User: The target is an acyl-CoA thioesterase from Muriicola, possibly one domain of it. The site spans mainly strands and loops.

Target: MRFEMIKQVEQADLDELQHVNNVRYVQWIQDISRAHWESIAPEEIRKTAIWVVRQHLIQYRNAAKLGDTLRMQTYIKKSEGAISTRVVEMEDLSSGKPIVRSETEWCLLDSHTYRPMRISEEIRAVFIPKTET

Starting antibody Fv: VH: DVQLQESGPSLVKPSQTLSLTCSVTGDSMRGLSLSWIRKFPGNRLEYMGYVGGNGESGYNPSLKSRISITRDTSKNQYYLDLNSVTTEDTATYYCANFTSEYWGQGTLVTVSA VL: DIVLTQSPATLSVTPGNSVSLSCRASQSISSGLHWYQQKSHESPRLLIKYASQSLSGIPSRFSGSGSGTDFTLSINSVETEDFGMYFCQQTKRALFTFGGGTKLEIK

Co-folded model of the target and the binder:
Amino acid sequence: MRFEMIKQVEQADLDELQHVNNVRYVQWIQDISRAHWESIAPEEIRKTAIWVVRQHLIQYRNAAKLGDTLRMQTYIKKSEGAISTRVVEMEDLSSGKPIVRSETEWCLLDSHTYRPMRISEEIRAVFIPKTET
Amino acid sequence: DVQLQESGPSLVKPSQTLSLTCSVTGDSMRGLSLSWIRKFPGNRLEYMGYVGGNGESGYNPSLKSRISITRDTSKNQYYLDLNSVTTEDTATYYCANFTSEYWGQGTLVTVSA
Amino acid sequence: DIVLTQSPATLSVTPGNSVSLSCRASQSISSGLHWYQQKSHESPRLLIKYASQSLSGIPSRFSGSGSGTDFTLSINSVETEDFGMYFCQQTKRALFTFGGGTKLEIK
């Protein structure tokens, strides 16, 4: 299932070259990941699930500039054990060029021990789209 | 494939609130950023505004005091509320994904006494 | 705000002839322009994205060109099914405004 956000690039997002700061993209990757989870996960699950980033793999394919409109999309690529691997893709809507593609490993922690714990079927089901008729 | 379908009243009286629903099916695109666009008699299109997957919205300045675009993620539905309508708000109303690749079939709303 | 001006407002053509439709932006939008067809009682259909990119399922007689402020949709050898409204839309900046449209009608 894909989730989508729009980002209008603002002056505060830019570095000295008038391109979006590379660290800003990391913030946006986290923002869309949180928004997706919060939009589909029941409150009870959200209160008990602790997710931490284990790894980001980020490809900076093209620069975004002031006034650009980015379409950001995310989905879960796979879940194995305690790890949910999330893809984020950002596209410039004035050119159709890819801006960023990332894969982030999110690790589920036990809320009491703070150790990795297996992603339950209940949590897996949060990401499964329902068929509407 | 993603499918979009508008629903709501076809007749609204002046000064009332026009309320429409867009239902989205084809679950690969749950959490779309969604736009409302209307077509006036005379074939002019007006981009009314959008709501992102995170619930943030942007509105056409000409409508910003009267418009609200919202979503319900659990129902995969999006809503348009347009307050204080006049006969000039008579139009065919469409929902479309943010980049306007997928469009609903449209619903004609007539504003008259 | 970015204003798109389409010309002509109405274009009468005999099927088999070729036509060009113009869209001009009030400021540079790079290649962030899409073209739509809308036939009577139908929803708009995307024909060309990003000024010149073709789409699967769209007849090859439709093509787009231009960048910056001046854009053109070309229809080679117009067919009777092509009559209707044509709109341009900019995607440089939200909100994604539309041009006023060109009506393509039979001569």

Expert: All structures and binding changes here come from computed predictions, not measurements. Numbering runs sequentially along each chain, without an antibody scheme.

User: Light-chain T91 rests against target L93 and hydrogen-bonds to its backbone. Does T to S at position 91 make a weaker or stronger partner?

Expert: Stronger, the prediction suggests, so this becomes the working design. Serine keeps both interactions, leaving the gain unexplained by contacts.

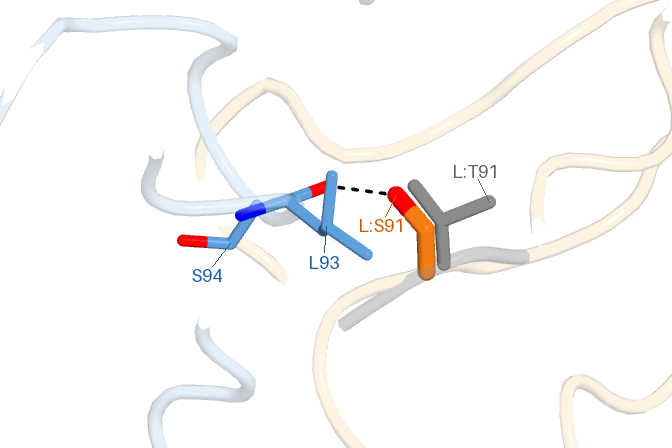
Light-chain T to S at position 91, old side chain gray and new orange, with target L93 and S94 in blue. Dashes in these pictures mark polar contacts in a single prediction; only those that persist from model to model count as bonds in the text.

User: Light-chain Y50 lies along target L93 through G96. Gain, loss or no change from Y to R at position 50?

Expert: No predicted change, so tyrosine stays. Arginine forms a salt bridge with target E91 and hydrogen-bonds to the loop's backbone, but light-chain S31 loses its bonds to target S94. These effects may cancel.

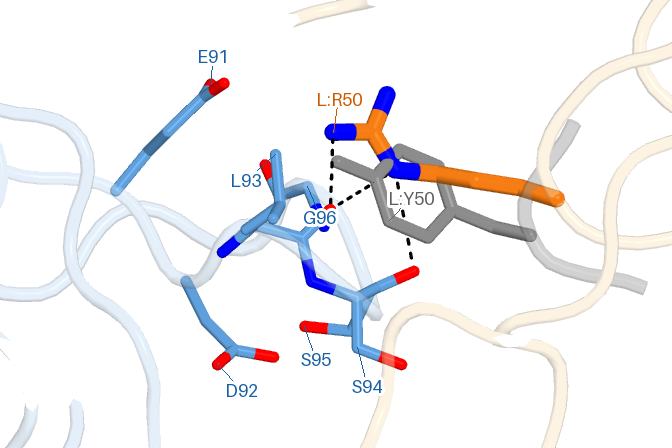
Light-chain Y to R at position 50, with target E91 through G96.

User: Heavy-chain R30 touches target M1 and pairs with E132; heavy-chain S33 contacts target E4 and I6. What do R to S at position 30 and S to R at position 33 do to the complex?

Expert: Weaken it greatly, as modelled. Both new residues only graze the target, and the binder shifts. The lost salt bridge or arginine's bulk could be responsible.

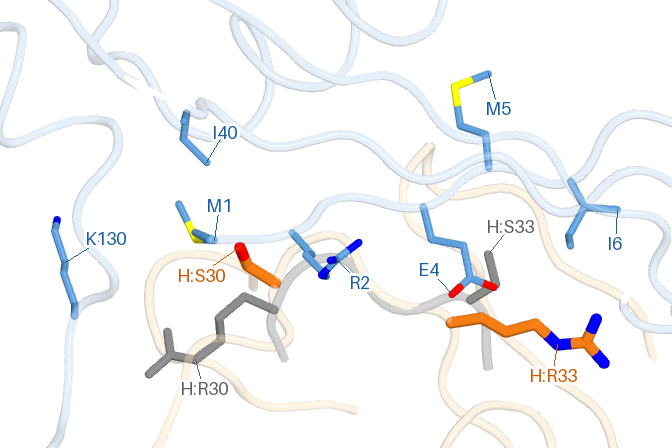
Heavy-chain R to S at position 30 and S to R at position 33, with target M1, E4 and I6.

User: Light-chain I29 only brushes target S94. With I to V at position 29, how would the binder fare?

Expert: Likely on par with the working design in predicted binding. Valine is equally peripheral and is not kept.

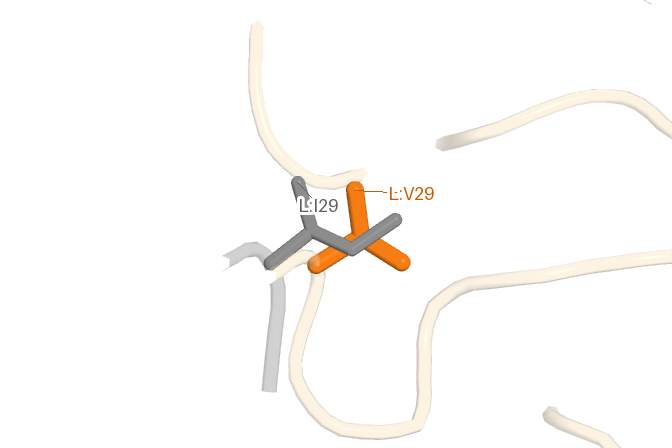
Light-chain I to V at position 29, with no target residue close enough to draw.

User: Heavy-chain S33 meets target E4 and I6; heavy-chain F98 meets target I6, T69 and L93. Do S to A at position 33 and F to Y at position 98 make a weaker or stronger partner?

Expert: Stronger, by prediction, and both join the working design. Alanine keeps the backbone hydrogen bond to target E4 and touches I6, while tyrosine sits against target I6 and L93. A methyl and an aromatic ring plausibly suit this hydrophobic patch, though neither earns separate credit.

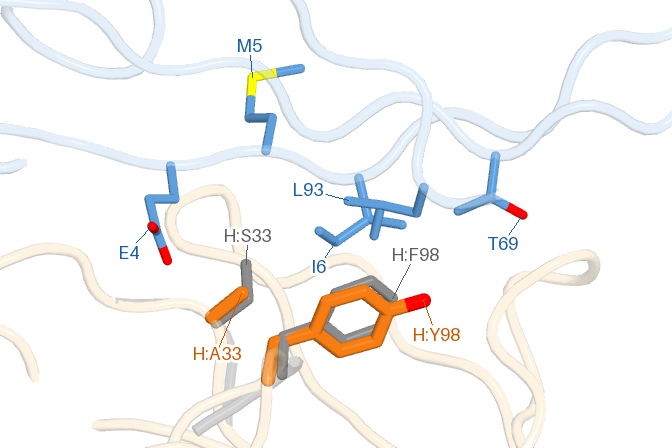
Heavy-chain S to A at position 33 and F to Y at position 98, with target E4, I6 and L93.

User: Light-chain I29 still hardly reaches target S94. Gain, loss or no change from I to L at position 29?

Expert: No computed change, so isoleucine remains. Leucine also seems too remote to matter.

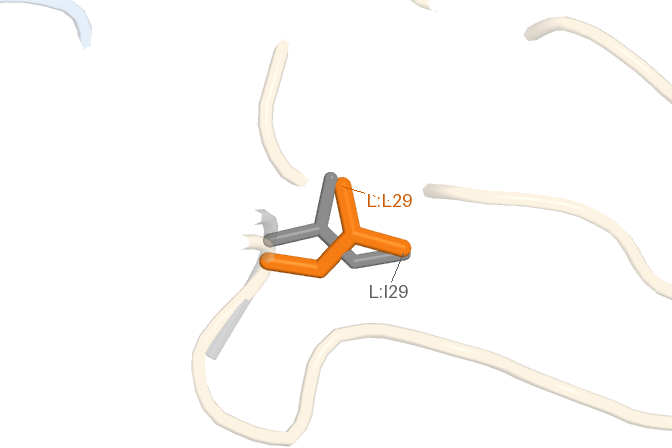
Light-chain I to L at position 29, with no target residue within drawing range.

User: Heavy-chain S28 skims target M1, R2 and P129; light-chain G32 shares a backbone hydrogen bond with target S94. What do S to E at position 28 and G to T at position 32 do to the complex?

Expert: Weaken it, according to the prediction. Glutamate gains a backbone bond to target R2. Threonine touches target S94, but both it and light-chain S31 lose their hydrogen bonds there, perhaps because its branched side chain holds the loops apart.

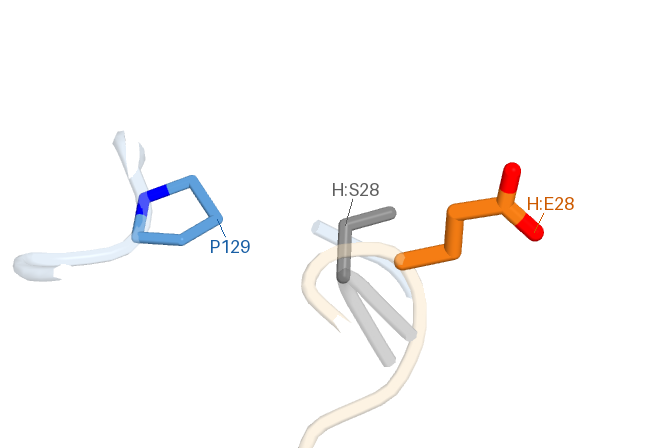
Heavy-chain S to E at position 28, with target P129.

User: Light-chain R93 has only glancing contact with target Q8, G67 and T69. How would a variant with R to W at position 93 fare?

Expert: Far worse than the working design is the expectation. The binder adopts a different pose, with tryptophan against target M5. The large ring may not fit the original arrangement.

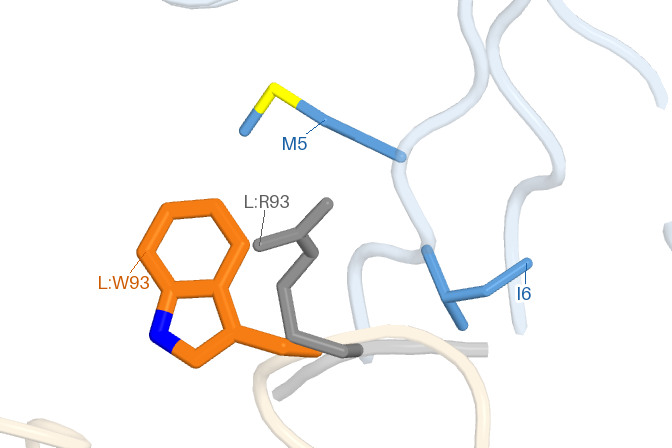
Light-chain R to W at position 93, with target M5 and I6 and the old binder laid onto the new pose.

User: Heavy-chain G31 bonds backbone to backbone with target E4. Is the variant with G to S at position 31 a weaker or stronger partner?

Expert: Weaker, it appears from the model. The bond survives and serine adds contact with target F3, so contacts do not explain the loss. Glycine may allow a backbone shape that serine strains.

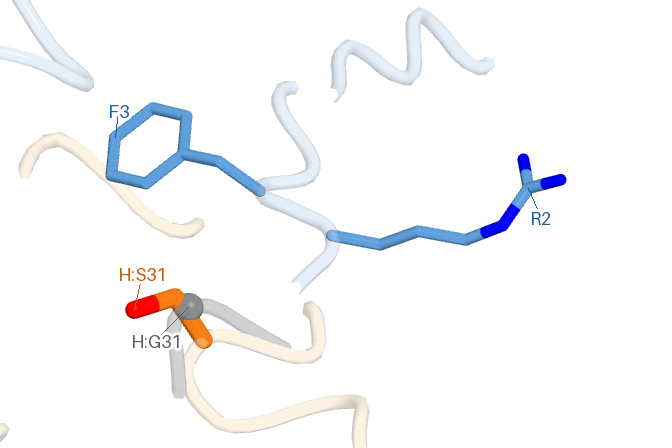
Heavy-chain G to S at position 31, with target R2 and F3.

User: Heavy-chain T99 leans on target R71. Gain, loss or no change from T to I at position 99?

Expert: No change is predicted, and threonine stays. Isoleucine meets the same arginine, suggesting the hydroxyl is dispensable.

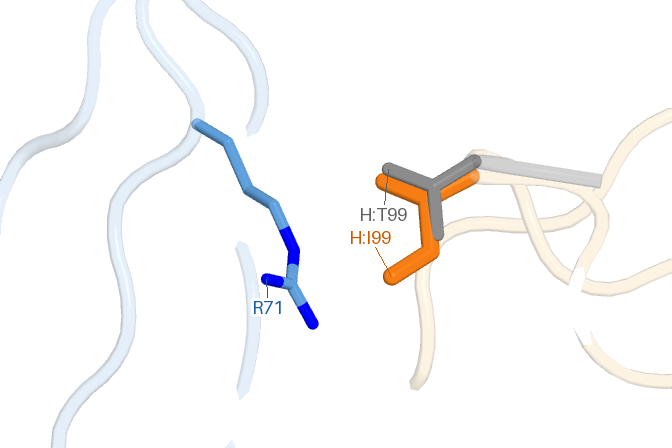
Heavy-chain T to I at position 99, with target R71.

User: Heavy-chain L32 scarcely meets target E4. Light-chain A94 touches target Q8, and its backbone bonds to Q8 and T69. What do L to R at position 32 and A to Y at position 94 do to the complex?

Expert: Weaken it sharply in the prediction. Arginine reaches target E4 but lies near the positive R71, while tyrosine touches target Q8 without the backbone bonds. Repulsion and lost bonding could both contribute.

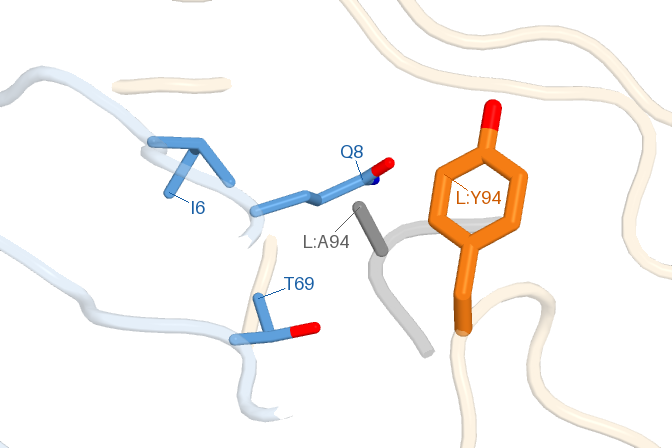
Light-chain A to Y at position 94, with target I6, Q8 and T69.

User: Heavy-chain G53 pairs with the backbone of target E4, while light-chain A94 bonds to target Q8 and T69. With G to K at position 53 and A to T at position 94, how would the binder fare?

Expert: Likely far worse than the working design. The prediction cannot place it reliably, so there are no new contacts to interpret. Either larger side chain might obstruct a close backbone approach.

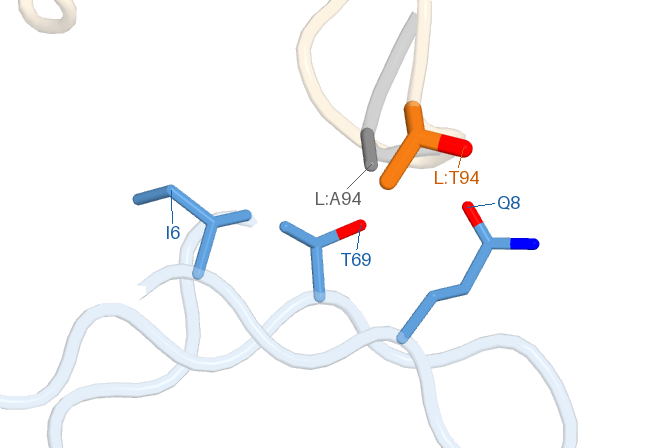
Light-chain A to T at position 94, with target I6, Q8 and T69 and the variant laid onto the earlier pose.

User: Heavy-chain S28 sits at the fringe of target M1, R2 and P129. Does S to A at position 28 make a weaker or stronger partner?

Expert: Apparently neither, as computed, so serine stays. Alanine gains the same backbone bond to target R2 as glutamate, which suggests that bond adds little.

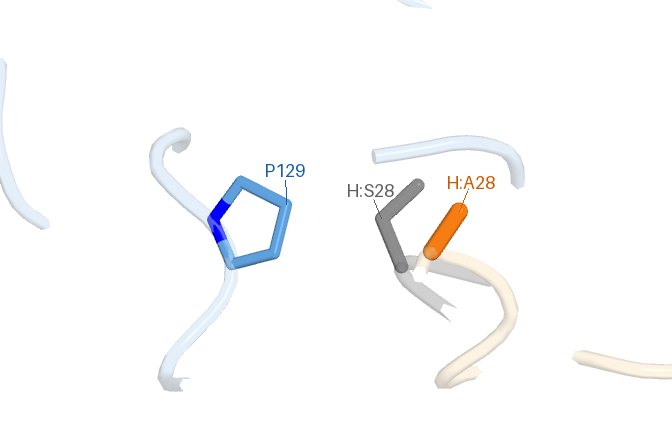
Heavy-chain S to A at position 28, with target P129.

User: Light-chain Y50 covers target L93 through G96, and light-chain A94 bonds to target Q8 and T69. Gain, loss or no change from Y to P at position 50 with A to P at position 94?

Expert: A large predicted loss. Light-chain P50 retains only target S94, and light-chain S31 and G32 lose their bonds to it. Light-chain P94 touches target Q8 without backbone bonds, possibly because proline lacks an amide hydrogen. Either replacement could be responsible.

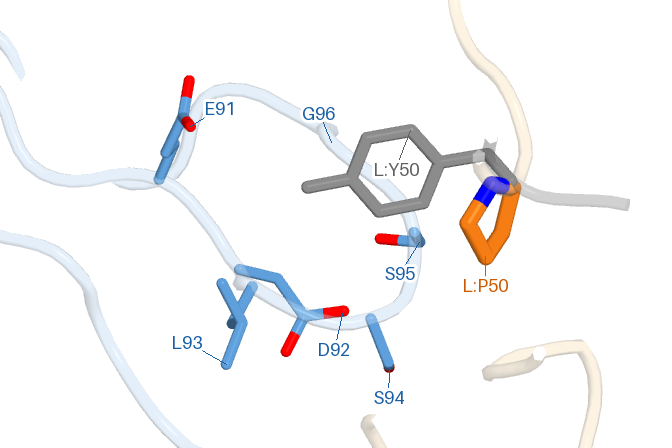
Light-chain Y to P at position 50, with target E91 through G96.

User: Heavy-chain G52 grazes target E4, and light-chain R93 grazes target Q8, G67 and T69. What do G to V at position 52 and R to H at position 93 do to the complex?

Expert: They are expected to weaken it. Histidine stays marginal. Valine meets target M5 and I6, while heavy-chain A33 and Y50 lose contact with that isoleucine. Valine may displace better packing, but its effect is not isolated.

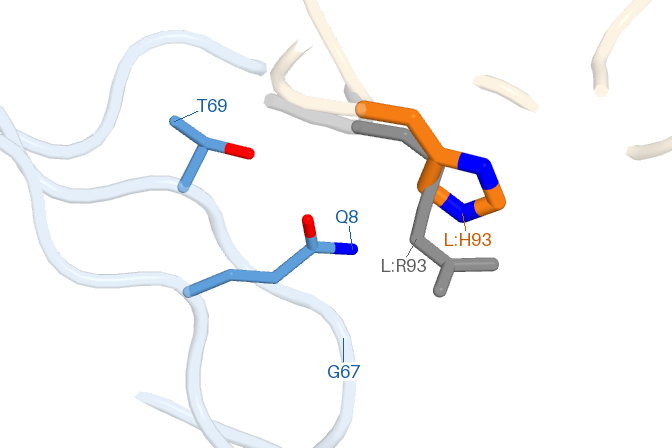
Light-chain R to H at position 93, with target Q8, G67 and T69.

User: Which design is best overall?

Expert: The one with light-chain T to S at position 91, plus heavy-chain S to A at position 33 and F to Y at position 98. Its predicted binding is far better than the starting design's, with a confidently modelled interface.

Sequence: VH: DVQLQESGPSLVKPSQTLSLTCSVTGDSMRGLALSWIRKFPGNRLEYMGYVGGNGESGYNPSLKSRISITRDTSKNQYYLDLNSVTTEDTATYYCANYTSEYWGQGTLVTVSA VL: DIVLTQSPATLSVTPGNSVSLSCRASQSISSGLHWYQQKSHESPRLLIKYASQSLSGIPSRFSGSGSGTDFTLSINSVETEDFGMYFCQQSKRALFTFGGGTKLEIK

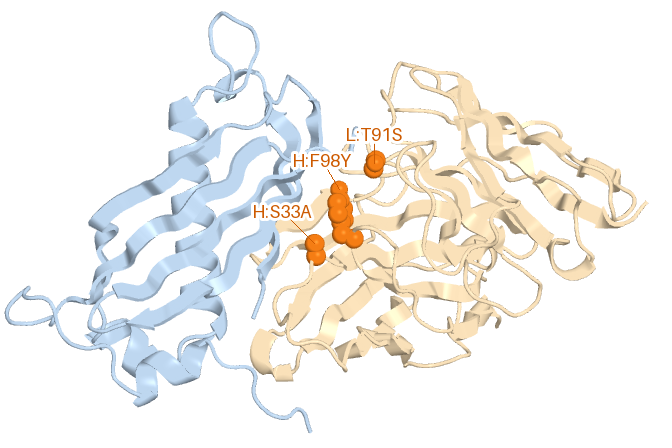
The whole final complex, target pale blue and binder pale orange, with side chains that differ from the start as orange spheres.

User: What does this target want from a binder?

Expert: The predictions favor small residues where backbones meet: heavy-chain G31, A33 and G53 at target E4, light-chain S31 and G32 at target S94, and light-chain A94 at target Q8 and T69. At light-chain position 91, beside target L93, they prefer serine to threonine.

Aromatic rings supply packing in the favored design: heavy-chain Y50 on target I6, heavy-chain Y98 on target I6 and L93, and light-chain Y50 along target L93 through G96, where arginine does about as well. Light-chain K92 offers a positive charge to target D68.

The predictions disfavor serine at heavy-chain position 31 and tryptophan at light-chain position 93. Paired replacements also caution, less conclusively, against arginine at heavy-chain positions 32 and 33, proline in the light-chain contact loops, and enlarging the other interface glycines or light-chain A94.